User: The target is a SmpA/OmlA domain lipoprotein from Pseudomonas sp. ICMP 460, possibly just one domain of it.

Target sequence: MLVLTGCSVIERVATLMAFGDHPVYVKAAEAASIQQDLLAIQQPDRVTPAGGGASQCFDYTLRNKSKTRSFYVAFTETAGVSAYGFSKCAKT

Starting antibody Fv, heavy chain (HC) and light chain (LC): VH: EVQLLESGGGLVQPGGSLRLSCAASGFTFSSHAMSWVRQAPGKGLEWVSAINPNSGNAYYADSVKGRFTISRDNSKNTLYLQMNSLRAEDTAVYYCVKEADAAGYYDPTNSKSWGRGTTVTVSS VL: QSVLTQPPSVSEAPGQRVTIACSGSSSNIGGGVVSWYQQLPGKAPTLLIYYNDKRPSGVSDRFSGSKSGTSASLAISGLQSEDEADYYCAATDGIIREYVFGGGTKVTVL

Modelled complex:
């Protein structure tokens, strides 16, 4: 069984209340963001292939006061944001 | 078997108040987050509010924030929604919802359950 | 006016396949997971799909979900008269910071 964050609505909303103002999150959630936009805000902890082609995936640890949360941003081969979420990139 | 029985709905004038209750059984109530979801007549579903098992953390849709208060009494296995300053757009069936376990691990058998709903009508 | 957009209705003959689109944005479907709910006439909703493509115990494998980019889709294969219902997609939205539903799609079996 994979270790995941919970599935409940309250856990998802609570995470957004704690991290939804984080600059990395805000940039990832904006339409048309690109890889350079994320790098300009914060260097990722790790960069991995996104599972196909030259695509990359950034792993972040977002911090708000004493709280931390894993967060990933995946990019297309043209460096556009293709996905993001409060977990880690696939394949470590 | 999970059972969720909502009550406390009725007809109320704009500006009035109602308190909804949801009696829960068939699961460990104190271990699950709970939610209210509403459905206006002939319309779709709208999330209203959620509360964690500890009754200290509650979250609200902007449309009800400041007017509605979600609470729970784990000793009575009961969820509440206090609705103040009611408006016509609050007219809906209100569903009590048991959320999946909030333990932080994915559990595909830990499904979400809904009550039958209670009707709130806000009209002059 | 729903944050997530669904067609109001779809129809197909028994035994056929129907798909229901759910269109969102980068702030919701793009960065989250999608759930689907079935609401039979006169009944409360029930969970049909979670985590984009997972089925709870007891849900037929005729139901399948998928997500790509900022859109999601529910497919119903082998359409049966008991599948006549309203279907809702849902996700969290990071700008609004709420759980949001699509407007619902009525499935009719011809």

Where is the site?

Reply: It centres on a largely hydrophobic target helix, V9 to M17, with LC also reaching D21, A29, A31 and the strand residue Y84. Every structure and binding outcome here is predicted, not measured. Numbering is sequential along each chain, and antibody residues are marked HC or LC. A candidate replaces the working design only if it outranks it.

User: LC G30 in CDR-L1 grazes target A83 and Y84. What does G30A do?

Reply: It is predicted to be strongly beneficial and becomes the working design. LC A30 forms a backbone hydrogen bond with target Y84, and CDR-H3 gains contacts with target L2, V3 and L4. Alanine, less flexible than glycine, may steady the loop against the strand.

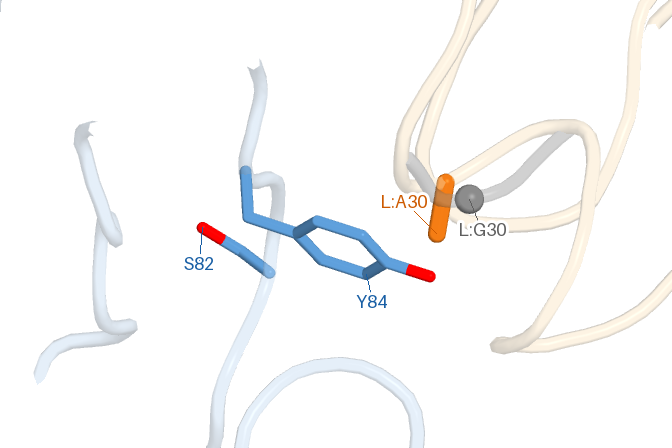
LC G30A beside target S82 and Y84, with old side chains gray, new ones orange and target residues blue. Throughout, dashed lines are the polar contacts of just the one model drawn; the text counts only contacts that most of the models share.

User: HC D101 in CDR-H3 hydrogen-bonds to and rests against target S8. How about D101S?

Reply: By the model, it is far less likely to bind. The antibody adopts another pose, with HC S101 only brushing target A50 and S55. Serine may be a poor replacement for the carboxylate's hold on S8.

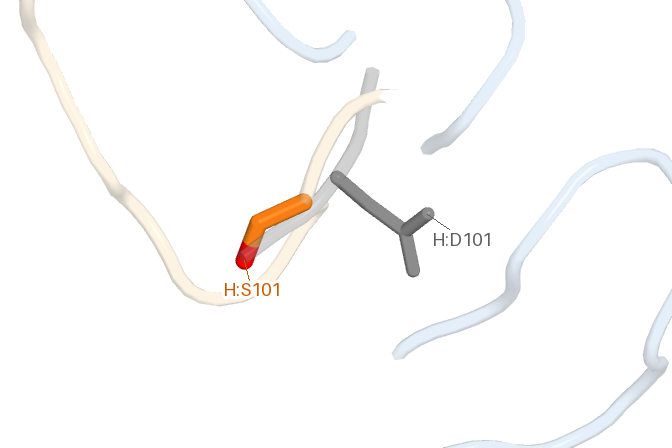
HC D101S, with no target residue near enough to draw.

User: And HC N52Y, where CDR-H2 lies against target I10?

Reply: This candidate is far inferior by the score, with no reliable pose. The ring may be hard to accommodate in this design, though the contacts cannot show that.

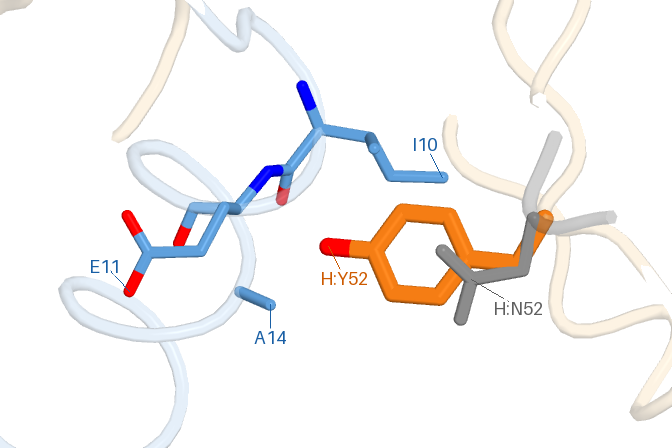
HC N52Y with target I10, E11 and A14.

User: HC Y59 covers target I10, V13, A14 and M17, while LC E98 skims V13. What about HC Y59D with LC E98G?

Reply: The pair is predicted to be strongly deleterious, and no trustworthy pose emerges. Swapping a ring for a charge plausibly suits this hydrophobic face badly, but either substitution could be responsible.

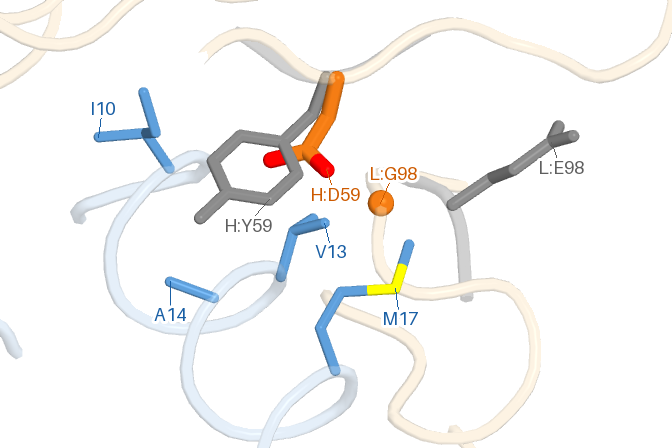
HC Y59D and LC E98G with target I10, V13, A14 and M17.

User: HC Y106 contacts target C7 and bonds backbone to backbone with V3; LC G94 grazes L16 and Y25. What of HC Y106N plus LC G94S?

Reply: Modelled binding becomes much less likely. The pose changes, leaving HC N106 without steady contact and LC S94 against target Q36. Losing the ring or crowding the glycine's spot could each explain it.

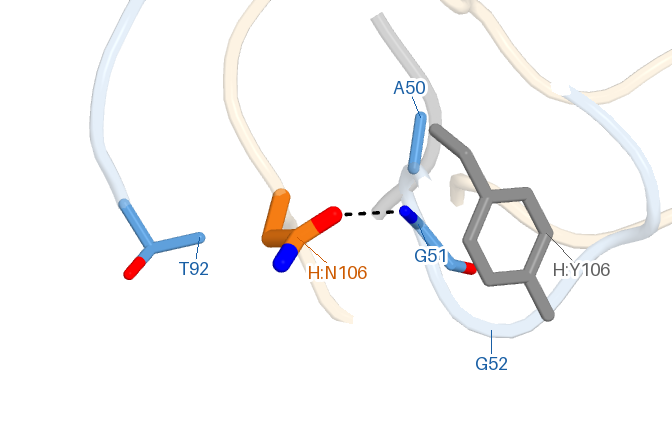
HC Y106N with target A50, G51, G52 and T92.

User: HC N57 only brushes target I10. How does N57I fare?

Reply: It is inferior by the score. Isoleucine makes no closer contact, while CDR-H3 loses contacts with target L2 and V3, a distant effect that the local contacts don't explain.

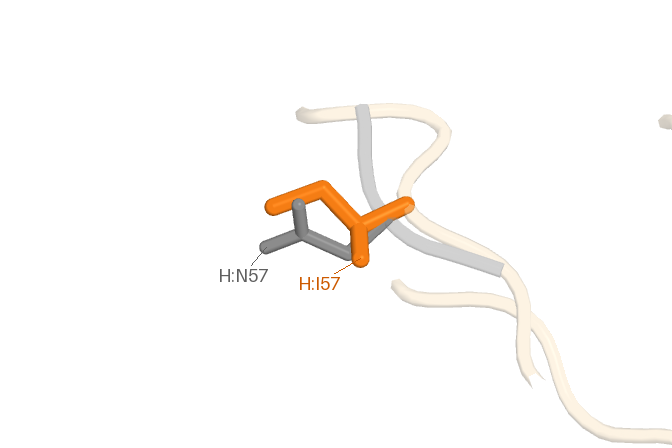
HC N57I, with no target residue within drawing range.

User: What about HC Y59H, on the target's I10 to M17 face, with HC E99M, where glutamate meets target V9?

Reply: The prediction is strongly deleterious, with no dependable pose. Histidine may cover the helix less well, or methionine may lack a needed polar group.

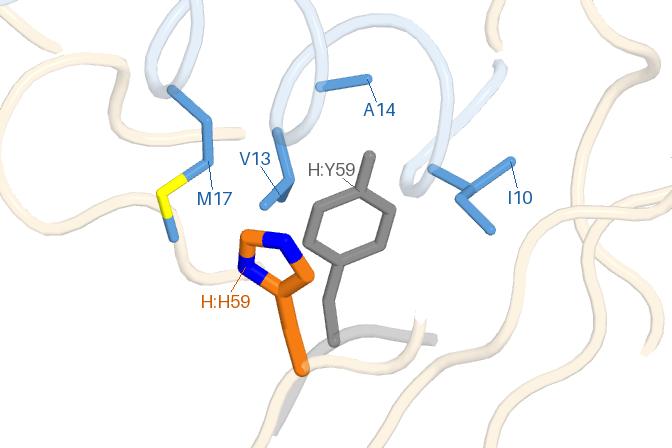
HC Y59H with target I10, V13, A14 and M17.

User: LC A30 bonds to target Y84's backbone, and LC V33 sits against target R12. What do A30P and V33L do together?

Reply: They are predicted to be beneficial, and the working design takes both. LC P30 keeps the bond and packs against Y84, while LC L33 adds a backbone hydrogen bond to R12, although contacts with target L2, V3 and C7 are lost. A stiffer, snugger CDR-L1 may be the reason, but neither substitution is isolated.

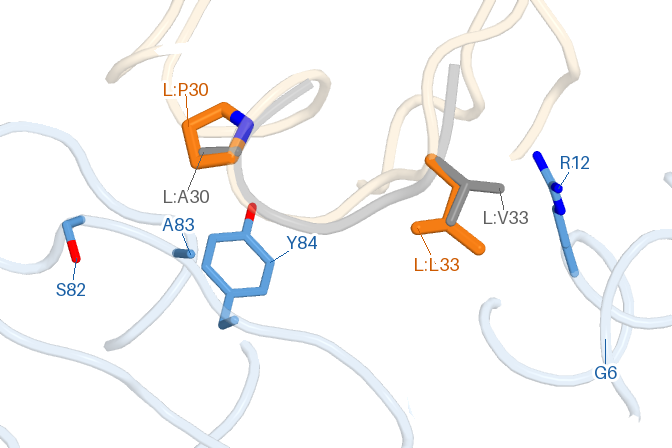
LC A30P and V33L with target G6, R12, S82, A83 and Y84.

User: HC A33 touches target I10, and HC K112 skims V9. How about A33T with K112D?

Reply: This candidate is less likely to bind, by the model. HC T33 still meets I10 and HC D101 gains contact with target S8, but HC D112 has no steady partner and HC W47 loses V9. Added bulk or the reversed charge may shift the helix.

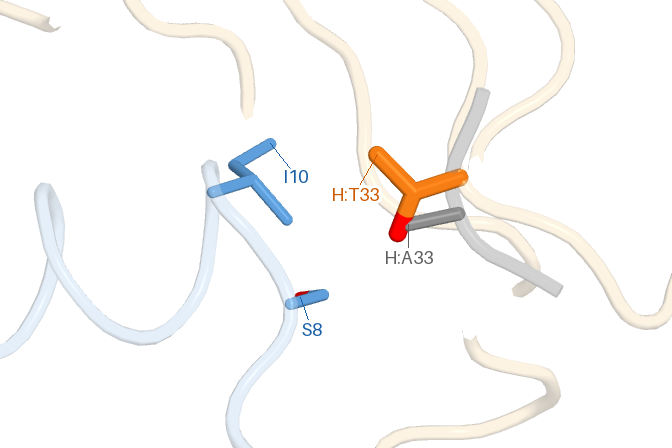
HC A33T with target S8 and I10.

User: LC R97 lies along target L16, M17 and G20, bonds to G20's backbone and forms a salt bridge with D21. What if R97K accompanies HC N52Y, beside target I10?

Reply: The combination is superior by the score and becomes the working design. HC Y52 spans I10 and A14, and HC W47 gains V13. LC K97 keeps the packing and salt bridge without the G20 bond. Since N52Y alone fares badly earlier, the ring apparently depends on context, perhaps the lysine or the altered CDR-L1.

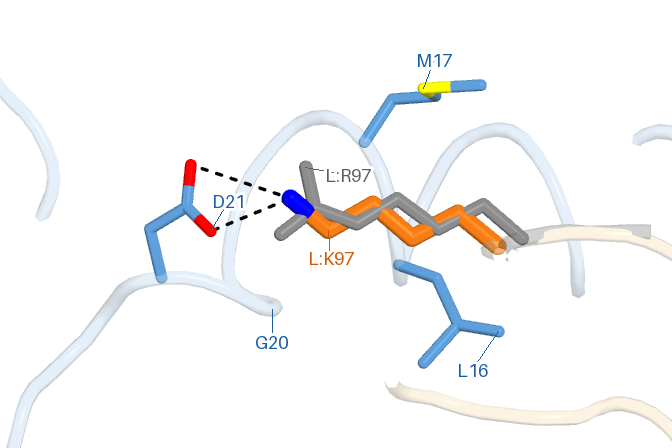
LC R97K with target L16, M17, G20 and D21.

User: HC A33 rests on target I10, and HC A58 has no steady contact. What about A33P with A58T?

Reply: The pair is predicted to be deleterious. Proline still touches I10 and threonine finds no partner, while LC Y51 loses its bond to target C7's backbone. These contacts offer no clear cause.

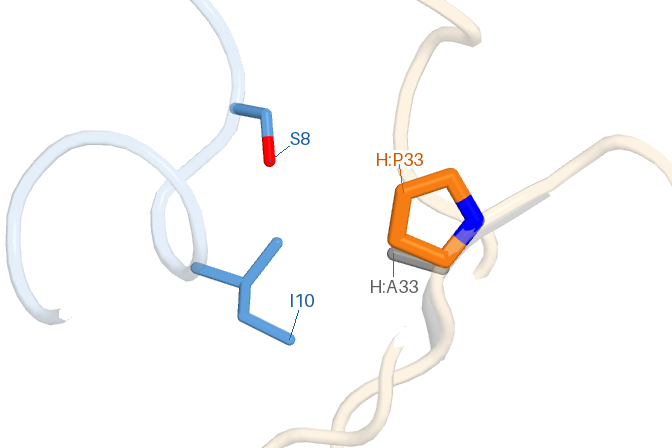
HC A33P with target S8 and I10.

User: HC G104 bonds backbone to backbone with target G6, while HC A102 has no lasting partner. And A102P with G104T?

Reply: Binding is far less likely by the model, which settles on no clear pose. Both substitutions restrict the backbone, possibly denying CDR-H3 the shape that reaches G6.

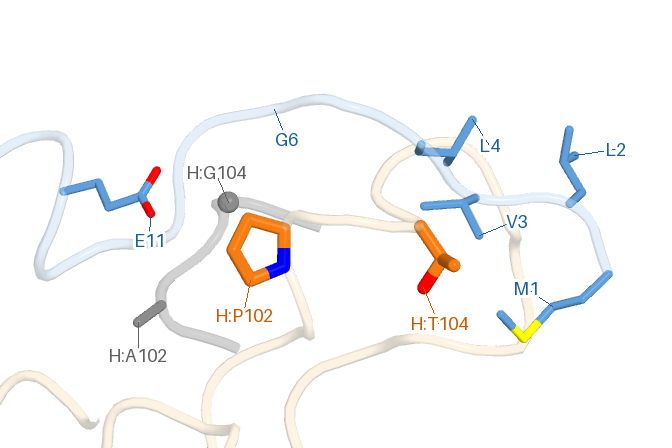
HC A102P and G104T with target M1, L2, V3, L4, G6 and E11.

User: LC G31 grazes target Y84 and G85, and LC K97 contacts L16, M17, G20 and D21. How do G31F and K97R fare?

Reply: By the score they are far inferior, and the pose is uncertain. Phenylalanine may crowd the site, or arginine may not suit a design carrying HC Y52.

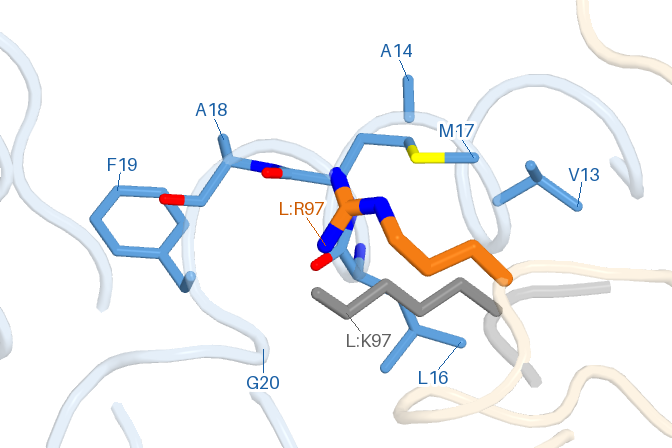
LC K97R with target V13, A14, L16, M17 and G20.

User: LC S26 hydrogen-bonds to the backbone of target A29 and A31, and through its own backbone to Y84. What about S26H with G31F, next to Y84 and G85?

Reply: The predicted effect is deleterious. LC F31 nestles among target R12, L16, Y25, Y84, G85 and F86, so a ring can fit. However, LC H26 trades the A29 and A31 bonds for packing, HC E99 loses V9 and HC W47 loses V13. The new contacts seemingly fail to repay those losses.

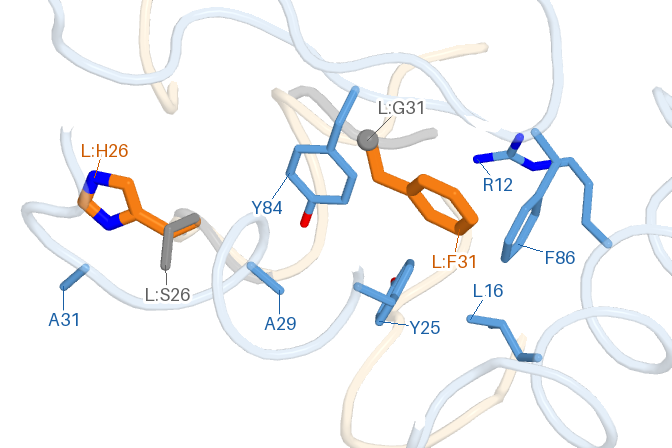
LC S26H and G31F with target R12, L16, Y25, A29, A31, Y84 and F86.

User: What about LC G31M with LC E98V, where the old residues brush target Y84 and G85, and V13, respectively?

Reply: This candidate is much less likely to bind, by the model, and lacks a reliable pose. Glycine's flexibility or glutamate's charge may matter despite their light contacts.

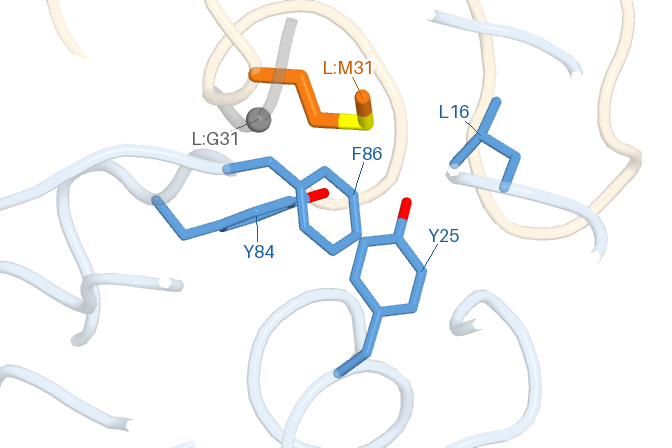
LC G31M with target L16, Y25, Y84 and F86.

User: And HC Y59F, over target I10, V13, A14 and M17, with LC G31V, beside Y84 and G85?

Reply: It ranks far inferior by the score, without a convincing pose. Phenylalanine keeps the ring, so the missing hydroxyl or valine's branching may be responsible.

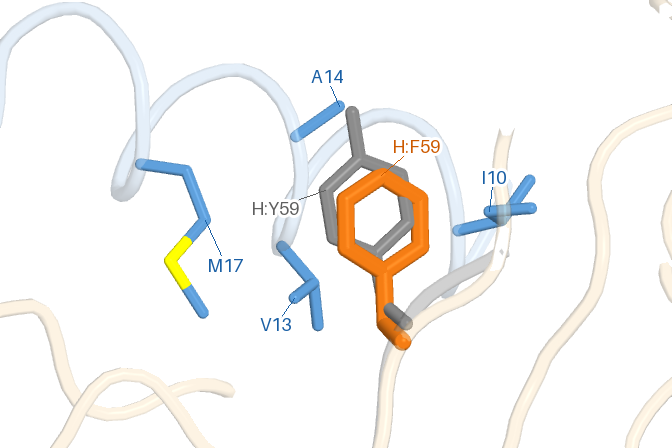
HC Y59F with target I10, V13, A14 and M17.

User: Which design is best overall?

Reply: The one carrying HC N52Y and LC G30P, V33L and R97K. It is far more likely to bind than the start, by the model, and its predicted interface is confident.

Final sequences: VH: EVQLLESGGGLVQPGGSLRLSCAASGFTFSSHAMSWVRQAPGKGLEWVSAIYPNSGNAYYADSVKGRFTISRDNSKNTLYLQMNSLRAEDTAVYYCVKEADAAGYYDPTNSKSWGRGTTVTVSS VL: QSVLTQPPSVSEAPGQRVTIACSGSSSNIPGGLVSWYQQLPGKAPTLLIYYNDKRPSGVSDRFSGSKSGTSASLAISGLQSEDEADYYCAATDGIIKEYVFGGGTKVTVL

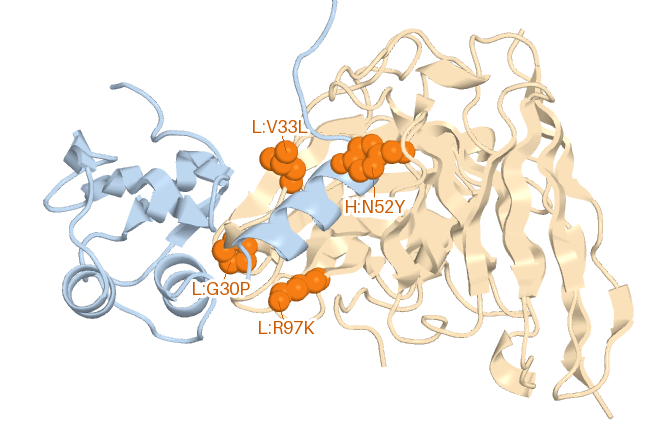
The final complex, with the target pale blue, the binder pale orange and substituted side chains as orange spheres.

User: What does this target want from a binder?

Reply: The predictions favor aromatic cover for the helix from HC W47, Y59 and LC Y99, plus HC Y52 in the right context. Small HC A33 and A50 flank target I10, and HC E99 bonds to the backbone of V9 and I10. LC K97 supplies positive charge for target D21, while LC L33 and T92 pack against R12. Near target Y84, the model prefers a constrained residue at LC 30 and a small hydrogen-bonding serine at LC 26.

It disfavors HC D101S and N57I. Replacing HC Y59, A33, G104 or Y106, or LC G31 or E98, also looks risky, though that evidence comes entirely from paired substitutions. Extra hydrophobic contact is not favored when the existing hold on the helix is lost with it.